# Reading an antibody interface on a Vibrio type III secretion system protein

The surface this antibody Fv covers, on a type III secretion system protein from Vibrio, centres on an acidic loop, flanked by a lysine-bearing loop and a largely hydrophobic helical patch. All structures and binding effects here are computed, and would need experiments to confirm them.

Target: MDLQVLRNVEQLVSLLRLPQTEVAEILEIHQSPYGLRLEVIGERLMLTSWLLEIDSLELDYALKQNQPERFKGLPQRLFIIKNKLFISALCPSQFDARQWFWVCKKQREFLIQLVGGKNVCQ

Starting antibody: VH: QVQLVQSGAEVKKPGASVKVSCKASGYTFGYQAMHWVRQAPGQGLEWMGRILLDDGDTKYAPRLQDRVTMTRDTSTSTVYMELSSLRSEDTAVYYCARKVKPDKEYWGQGTTVTVSS VL: DVVMTQSPLSLPVTLGQPASISCKSSQSLVLSEDISFLNWFQQRPGQSPRRLIYWASNRDSGVPDRFSGSGSGTDFTLKISRVEAEDVGVYYCMQNLEGLWTFGQGTRLEIK

A model of the two together, with the target as the first chain:
């Protein structure tokens, strides 16, 4: 792992306020009802967020809500495994820890909105 | 319009098994779960478990997991719940329940299972 | 395991008066500030259960506006502003965090 990528991942873990976490090229964090996976691919980071299983998962609604402006044009892949909705992005190589943090925050806001809550800023 | 139609009443002896069916109509298949809930006479509602309609994945209530099996047949839009090693305390009305939309949840009419010696 | 506790278990109410049912969860049901995984059901005699409230405070389709839910986290309340004869039955709270359901014991509402 490149030293600069390692420092950026360490900063991201700090920004996310995660518990004592050993930094690796693959980090998977489970904080019910949320999950988060960070995967380093070369100089890029794949960020994947999901909700643990919920009763009212509707893929059609999720696809309609995945509009380009929510993520400033960064593509998000949506998929379902065992009734859990995942949202994943491979971030550009020039992103730093604060931009990665922004993506994580937006992914979680998207998931919360899909459960039928109000538009949650922050 | 979604409708859940369950199989008819059953009378069983202790130690036997029962298999209750729940057929969905209204043309809705998706990634949603079918849940099973039972209610003994004069008692409250007890969750038994759920099956996912797309891949058949199951989760069962811990008290029942050794005796309950749920399956589905996507070609007939039917879910099955089988309870083995029946006891008199398994006498209950058995319901299937499903959420089709975020704001809609549907229940079957109930299937009475009576376990008597 | 999540434990759901209702009170009261028996609720005699005068027709036209308000009614209130409490539900407590052994653990937090919060997803977000506005969403808790808490539902309220009504079961009339001889009928299947019917959901009234989802996510603690959202009325299901076709539920009269005299029914309201409130609360977040672990403490929840169902209120009926003016009880009508058709409201007789048993009311259940139910949590559905992580796709697992747990019902409260039920509250029997009856007209005195």
């Amino acid at each position: 792992m490149d030293l600069q990528v390692l420092r950026n991942v360490e900063q991201l873990v700090s920004l996310l306020r995660l518990p004592q976490t050993e930094v690796a090229e693959i980090l998977e964090i489970h904080q019910s009802p949320y999950g988060l996976r960070l995967e380093v691919i070369g100089e890029r980071l794949m960020l994947t967020s999901w909700l643990l299983e919920i009763d009212s998962l509707e893929l059609d609604y999720a696809l309609k809500q995945n509009q380009p402006e929510r993520f400033k044009g960064l593509p998000q892949r949506l998929f379902i495994i065992k009734n859990k909705l995942f949202i994943s992005a491979l971030c550009p190589s020039q992103f730093d820890a604060r931009q990665w943090f922004w993506v994580c925050k937006k992914q979680r806001e998207f998931l919360i909105q899909l459960v039928g809550g109000k538009n949650v800023c922050q | 319009q979604v409708q859940l139609v369950q199989s008819g009443a059953e009378v069983k002896k202790p130690g036997a098994s029962v298999k209750v069916s729940c057929k969905a109509s209204g043309y809705t298949f998706g990634y949603q779960a079918m849940h099973w809930v039972r209610q003994a006479p004069g008692q409250g509602l007890e969750w038994m478990g759920r099956i996912l309609l797309d891949d058949g994945d199951t989760k069962y209530a811990p008290r029942l997991q050794d005796r309950v099996t749920m399956t589905r047949d996507t070609s007939t839009s039917t879910v099955y719940m089988e309870l083995s090693s029946l006891r008199s305390e398994d006498t209950a009305v058995y319901y299937c329940a499903r959420k089709v939309k975020p704001d809609k949840e549907y229940w079957g009419q109930g299937t009475t299972v009576t376990v008597s010696s | 395991d999540v434990v759901m506790t209702q009170s009261p278990l028996s609720l005699p109410v005068t027709l036209g008066q308000p009614a209130s049912i409490s539900c407590k969860s052994s653990q937090s049901l919060v997803l977000s500030e506005d969403i808790s995984f808490l539902n309220w059901f009504q079961q009339r005699p001889g009928q299947s259960p019917r959901r009234l409230i989802y996510w603690a405070s959202n009325r299901d389709s076709g539920v009269p506006d005299r029914f309201s839910g409130s609360g977040s986290g672990t403490d929840f309340t169902l209120k009926i502003s003016r009880v009508e004869a058709e409201d007789v039955g048993v009311y259940y709270c139910m949590q559905n965090l992580e796709g697992l359901w747990t019902f409260g014991q039920g509250t029997r509402l009856e007209i005195k």

HC and LC mark the antibody's heavy and light chains; residues without either label are the target's. Numbering is sequential along each chain. Each design modifies the parent sequence, the best so far.

## The helical patch

LC Ser32 rests against Ile112, while LC Asp34 grazes Lys118. What happens when LC S32M + D34E lengthens both?

Prediction: Binding is greatly reduced, and no reliable bound arrangement emerges. Methionine may crowd the helix, though this pair cannot separate the edits.

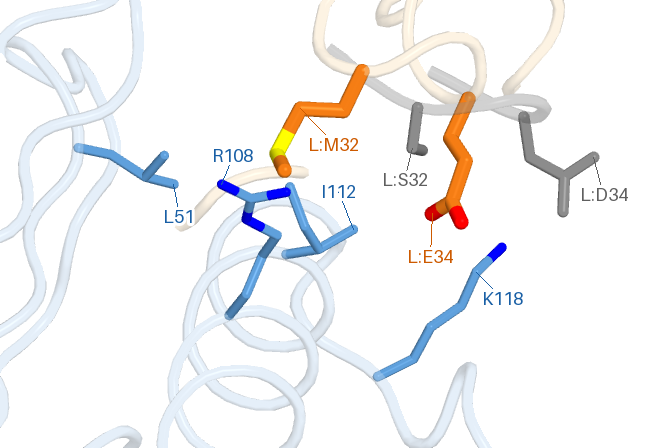
LC S32M + D34E near Ile112 and Lys118, with old side chains gray, new ones orange and target residues blue. Dashes in these pictures mark polar contacts in a single prediction; only those that persist from model to model count as bonds in the text.

## The acidic loop and its neighbours

LC Asn96 hydrogen-bonds to Asp55; LC Asn58 has no lasting target contact. How does LC N58H + N96R fare?

Prediction: The effect is strongly negative, leaving the antibody's placement uncertain. Arginine complements aspartate's charge, but may be too long for this spot.

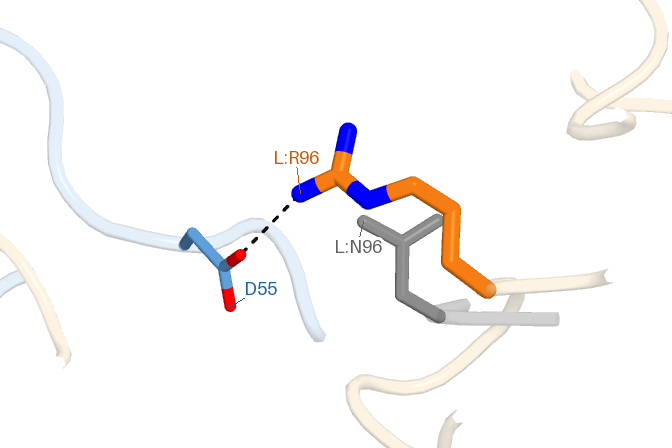
LC N96R beside Asp55.

HC His35 hydrogen-bonds to Asp55, and HC Arg50 forms a salt bridge with Glu53. What follows from HC H35N + R50N?

Prediction: The modelled interaction gets much weaker, with no dependable complex. Short, neutral asparagines probably cannot reproduce both contacts.

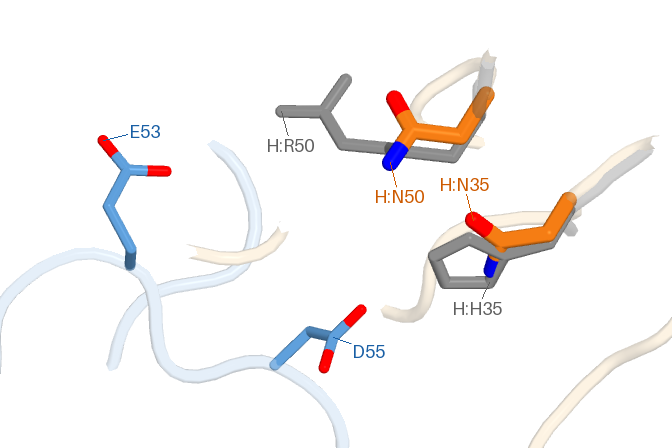
HC H35N + R50N with Glu53 and Asp55.

LC Gly99 shares a backbone hydrogen bond with Glu53, and LC Asp34 brushes Lys118. What does LC D34E + G99N do?

Prediction: Binding is essentially unchanged, so the parent sequence stays. LC Asn99 keeps the backbone bond, adds another hydrogen bond to Glu53 and lies against Glu53, Ile54 and Asp55. However, LC Trp101 loses its bond to Asp55, perhaps cancelling the gain. LC Glu34 makes no stable contact, and its apparent tolerance casts suspicion on LC S32M in the first design.

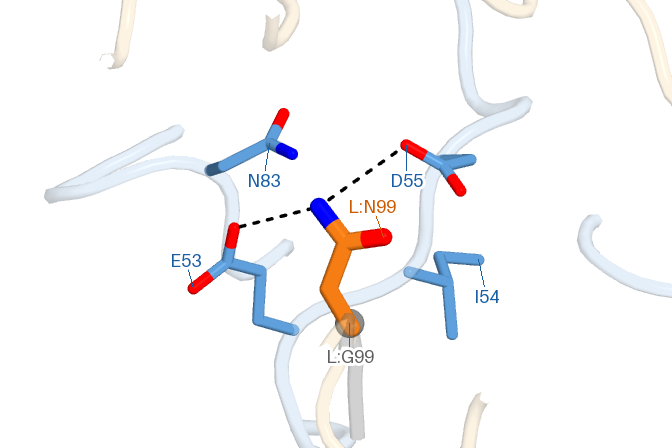
LC G99N alongside Glu53, Ile54 and Asp55.

HC Pro102 touches Ser56 and Glu58. LC Leu31 nestles among Pro33, Tyr34, Leu51 and Val115, its backbone bonding to Tyr34. What should we expect of HC P102R + LC L31K?

Prediction: Binding is sharply reduced, and the complex is ill-defined. Burying lysine among hydrophobic residues is probably costly, and losing proline may loosen the HC loop.

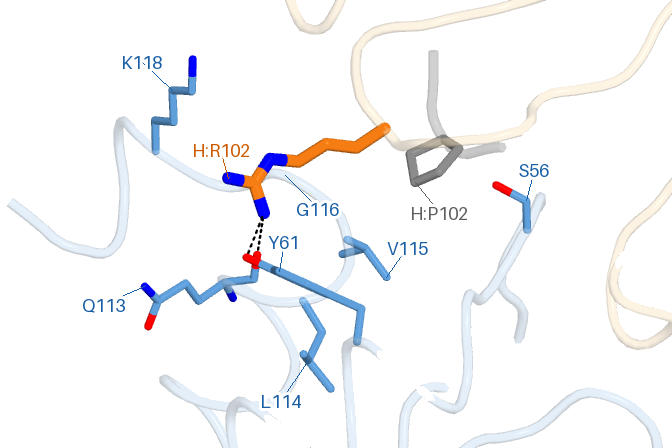
HC P102R with Ser56, Tyr61 and Leu114.

HC Lys99 lies against Asp55 and Ser56, while LC Gly99 bonds to Glu53's backbone. Where does HC K99R + LC G99R lead?

Prediction: The effect is heavily negative, with no trustworthy geometry. Two bulky arginines may overfill the space around the loop despite their complementary charge.

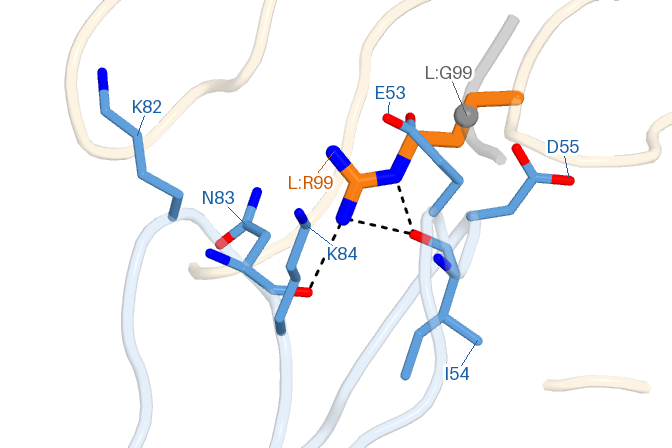
LC G99R near Glu53, Asp55 and Lys82.

HC Ala33 has no persistent target partner, and HC Lys99 still meets Asp55 and Ser56. What about HC A33S + K99N?

Prediction: Binding is improved, and both edits enter the parent sequence. HC Ser33 hydrogen-bonds to Asp55's backbone through both its own backbone and its hydroxyl, while HC Asn99 touches and hydrogen-bonds to Asp55. Elsewhere, HC Tyr31 gains packing and a backbone bond with Leu57, and LC Leu31 reaches Ile112. Compact polar groups may let the loop seat more closely, although neither edit can be credited alone.

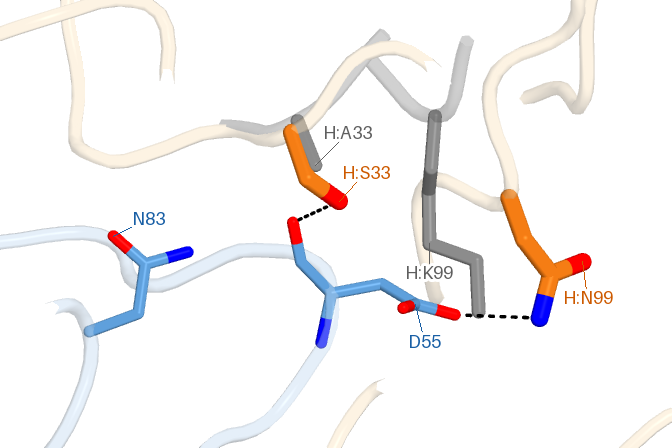
HC A33S + K99N with Asp55 and Asn83, the two antibodies superimposed.

LC Glu98 leans on Leu52. How does the aromatic ring of LC E98Y affect matters?

Prediction: The modelled interaction gets far weaker, and no convincing complex forms. Tyrosine often packs well with leucine, but its rigid ring may not fit here.

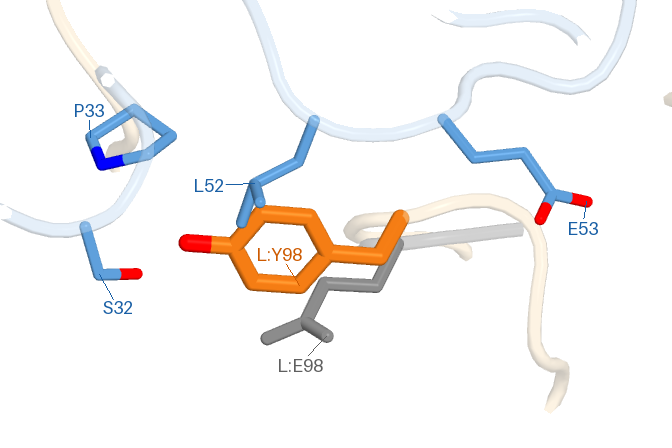
LC E98Y overlaid on the parent complex, near Pro33, Leu52 and Glu53.

## The loop's flanks and the Glu53 backbone

HC Tyr31 covers Leu57, Leu59 and Ile80 and shares a backbone bond with Leu57, as LC Gly99 does with Glu53. What comes of HC Y31L + LC G99M?

Prediction: Binding is much reduced, with no clear placement. Leucine may cover the hydrophobic surface less fully, or methionine may suit the polar loop poorly.

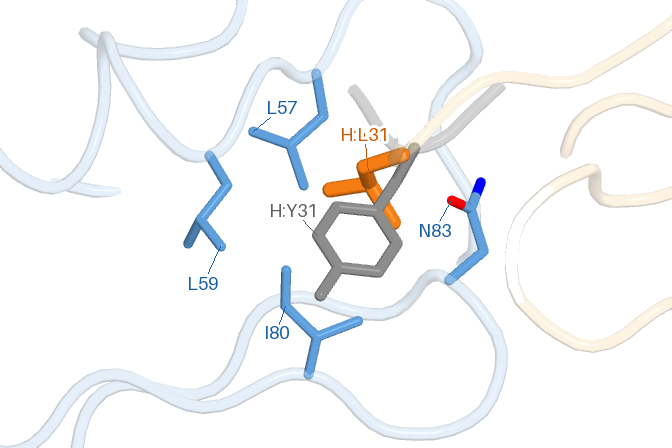
HC Y31L facing Leu57, Leu59 and Ile80.

HC Val100 skims Ser56, and LC Gly99 holds Glu53's backbone. How does the target respond to HC V100Y + LC G99K?

Prediction: The effect is again strongly negative. Either larger side chain could crowd the loop, but the structure is too uncertain to tell.

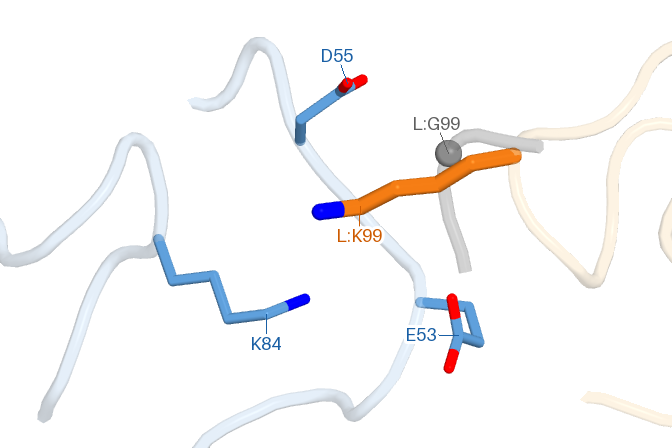
LC G99K near Glu53, Asp55 and Lys84.

HC Asp57 lies against Lys82 in a salt bridge, while LC Gly99 contributes its backbone bond to Glu53. What does HC D57G + LC G99A bring?

Prediction: The modelled interaction gets much weaker and lacks a settled geometry. Removing the salt bridge is a plausible cause, though alanine may also contribute.

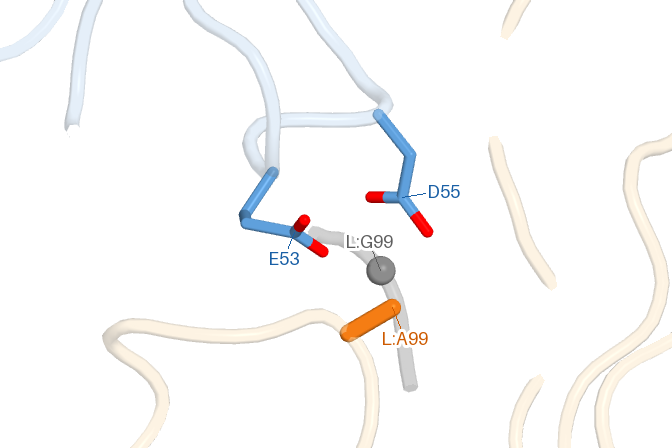
LC G99A beside Glu53 and Asp55.

LC Val30 just reaches Pro33, and LC Gly99 still bonds to Glu53. What is the result of LC V30Y + G99N?

Prediction: The effect is positive, and both edits are carried forward. LC Tyr30 only grazes Pro33, whereas LC Asn99 keeps the backbone bond and again adds a hydrogen bond to Glu53 and packing from Glu53 to Asp55. HC Val100 now settles against Ser56. This time LC Trp101 retains its bond, which may explain the difference from the earlier G99N design, but the partner edit and parent sequence both differ too.

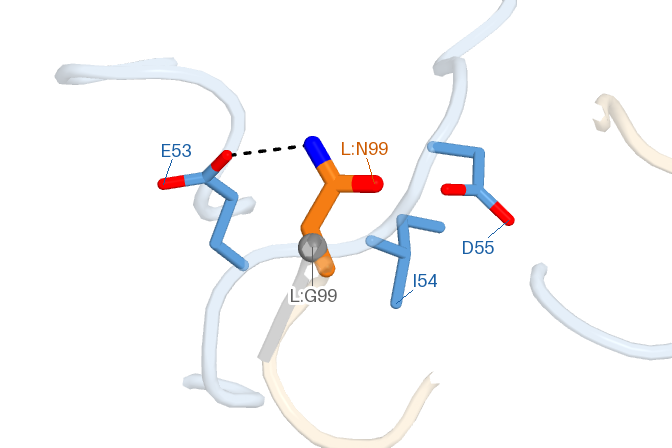
LC G99N with Glu53, Ile54 and Asp55.

## The hydrophobic borders

HC Tyr31 contacts Leu57, Leu59 and Ile80; LC Leu31 contacts Pro33, Tyr34, Ile112 and Val115. How does HC Y31F + LC L31Y compare?

Prediction: Binding is greatly reduced. Both positions keep their backbone bonds. HC Phe31 loses packing with Leu57, while LC Tyr31 adds contact with Leu51 and a hydrogen bond to Leu111's backbone. These contacts do not explain so large a decline.

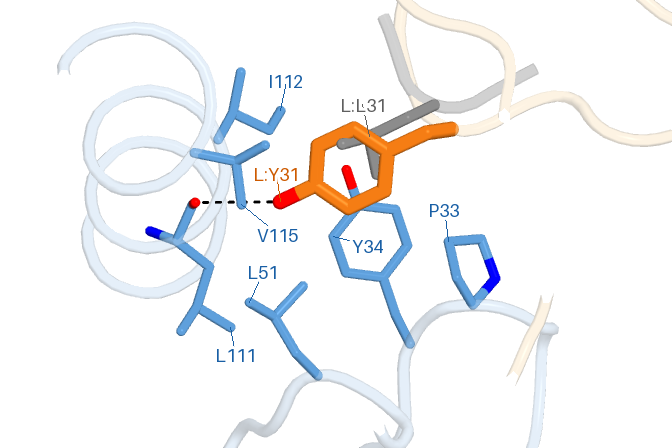
LC L31Y among Pro33, Tyr34, Leu51, Leu111 and Val115.

LC Glu98 still rests on Leu52. What changes with LC E98N?

Prediction: The modelled interaction gets stronger, and the edit is kept. LC Asn98 retains Leu52 and hydrogen-bonds to Glu53's backbone; LC Leu31 regains Leu51, and LC Phe37 meets Pro33. A short, neutral amide probably suits this acidic loop better than glutamate's charge or tyrosine's bulk.

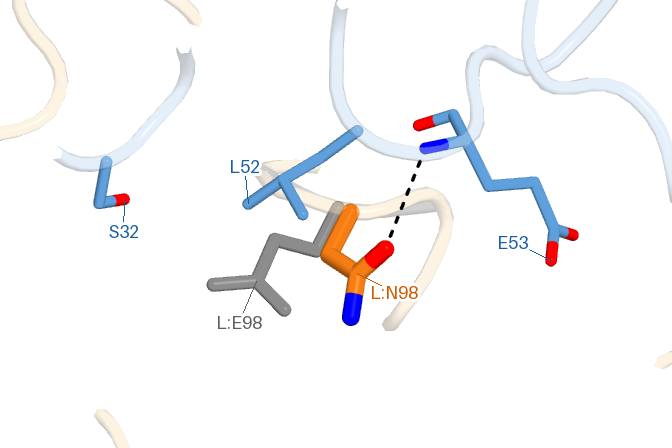
LC E98N near the target's Ser32, Leu52 and Glu53.

## The whole interface

The best design combines HC A33S + K99N with LC V30Y + E98N + G99N, and its predicted binding is greatly improved over the start.

Final antibody: VH: QVQLVQSGAEVKKPGASVKVSCKASGYTFGYQSMHWVRQAPGQGLEWMGRILLDDGDTKYAPRLQDRVTMTRDTSTSTVYMELSSLRSEDTAVYYCARNVKPDKEYWGQGTTVTVSS VL: DVVMTQSPLSLPVTLGQPASISCKSSQSLYLSEDISFLNWFQQRPGQSPRRLIYWASNRDSGVPDRFSGSGSGTDFTLKISRVEAEDVGVYYCMQNLNNLWTFGQGTRLEIK

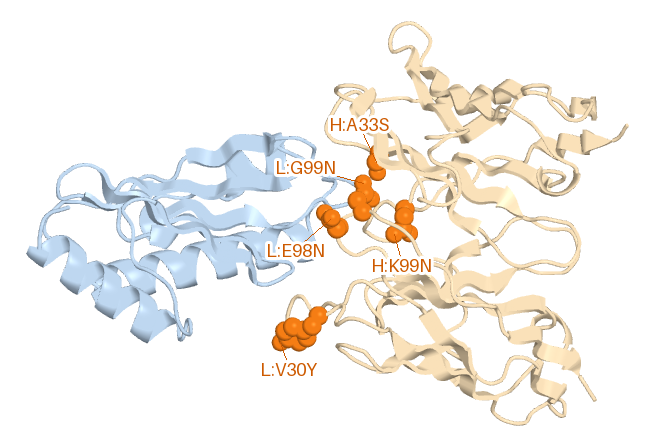
The final complex, with the target pale blue, the antibody pale orange and side chains that differ from the start as orange spheres.

The predictions favor compact hydrogen-bonding residues around the acidic loop: asparagine at LC 98 and, on evidence from paired edits, serine at HC 33 and asparagine at HC 99 and LC 99. They also favor keeping HC His35, LC Asn96 and LC Trp101 around Asp55, the positive HC Arg50 and HC Lys59 opposite Glu53, and the negative HC Asp57 opposite Lys82.

At the hydrophobic borders, the preferred arrangement has HC Tyr31 over Leu57, Leu59 and Ile80, with LC Leu31 and LC Trp55 against the helical patch. The predictions discourage an aromatic ring at LC 98 and, less conclusively, replacing either chain's residue 31 or adding long, positive side chains simply because the loop is acidic.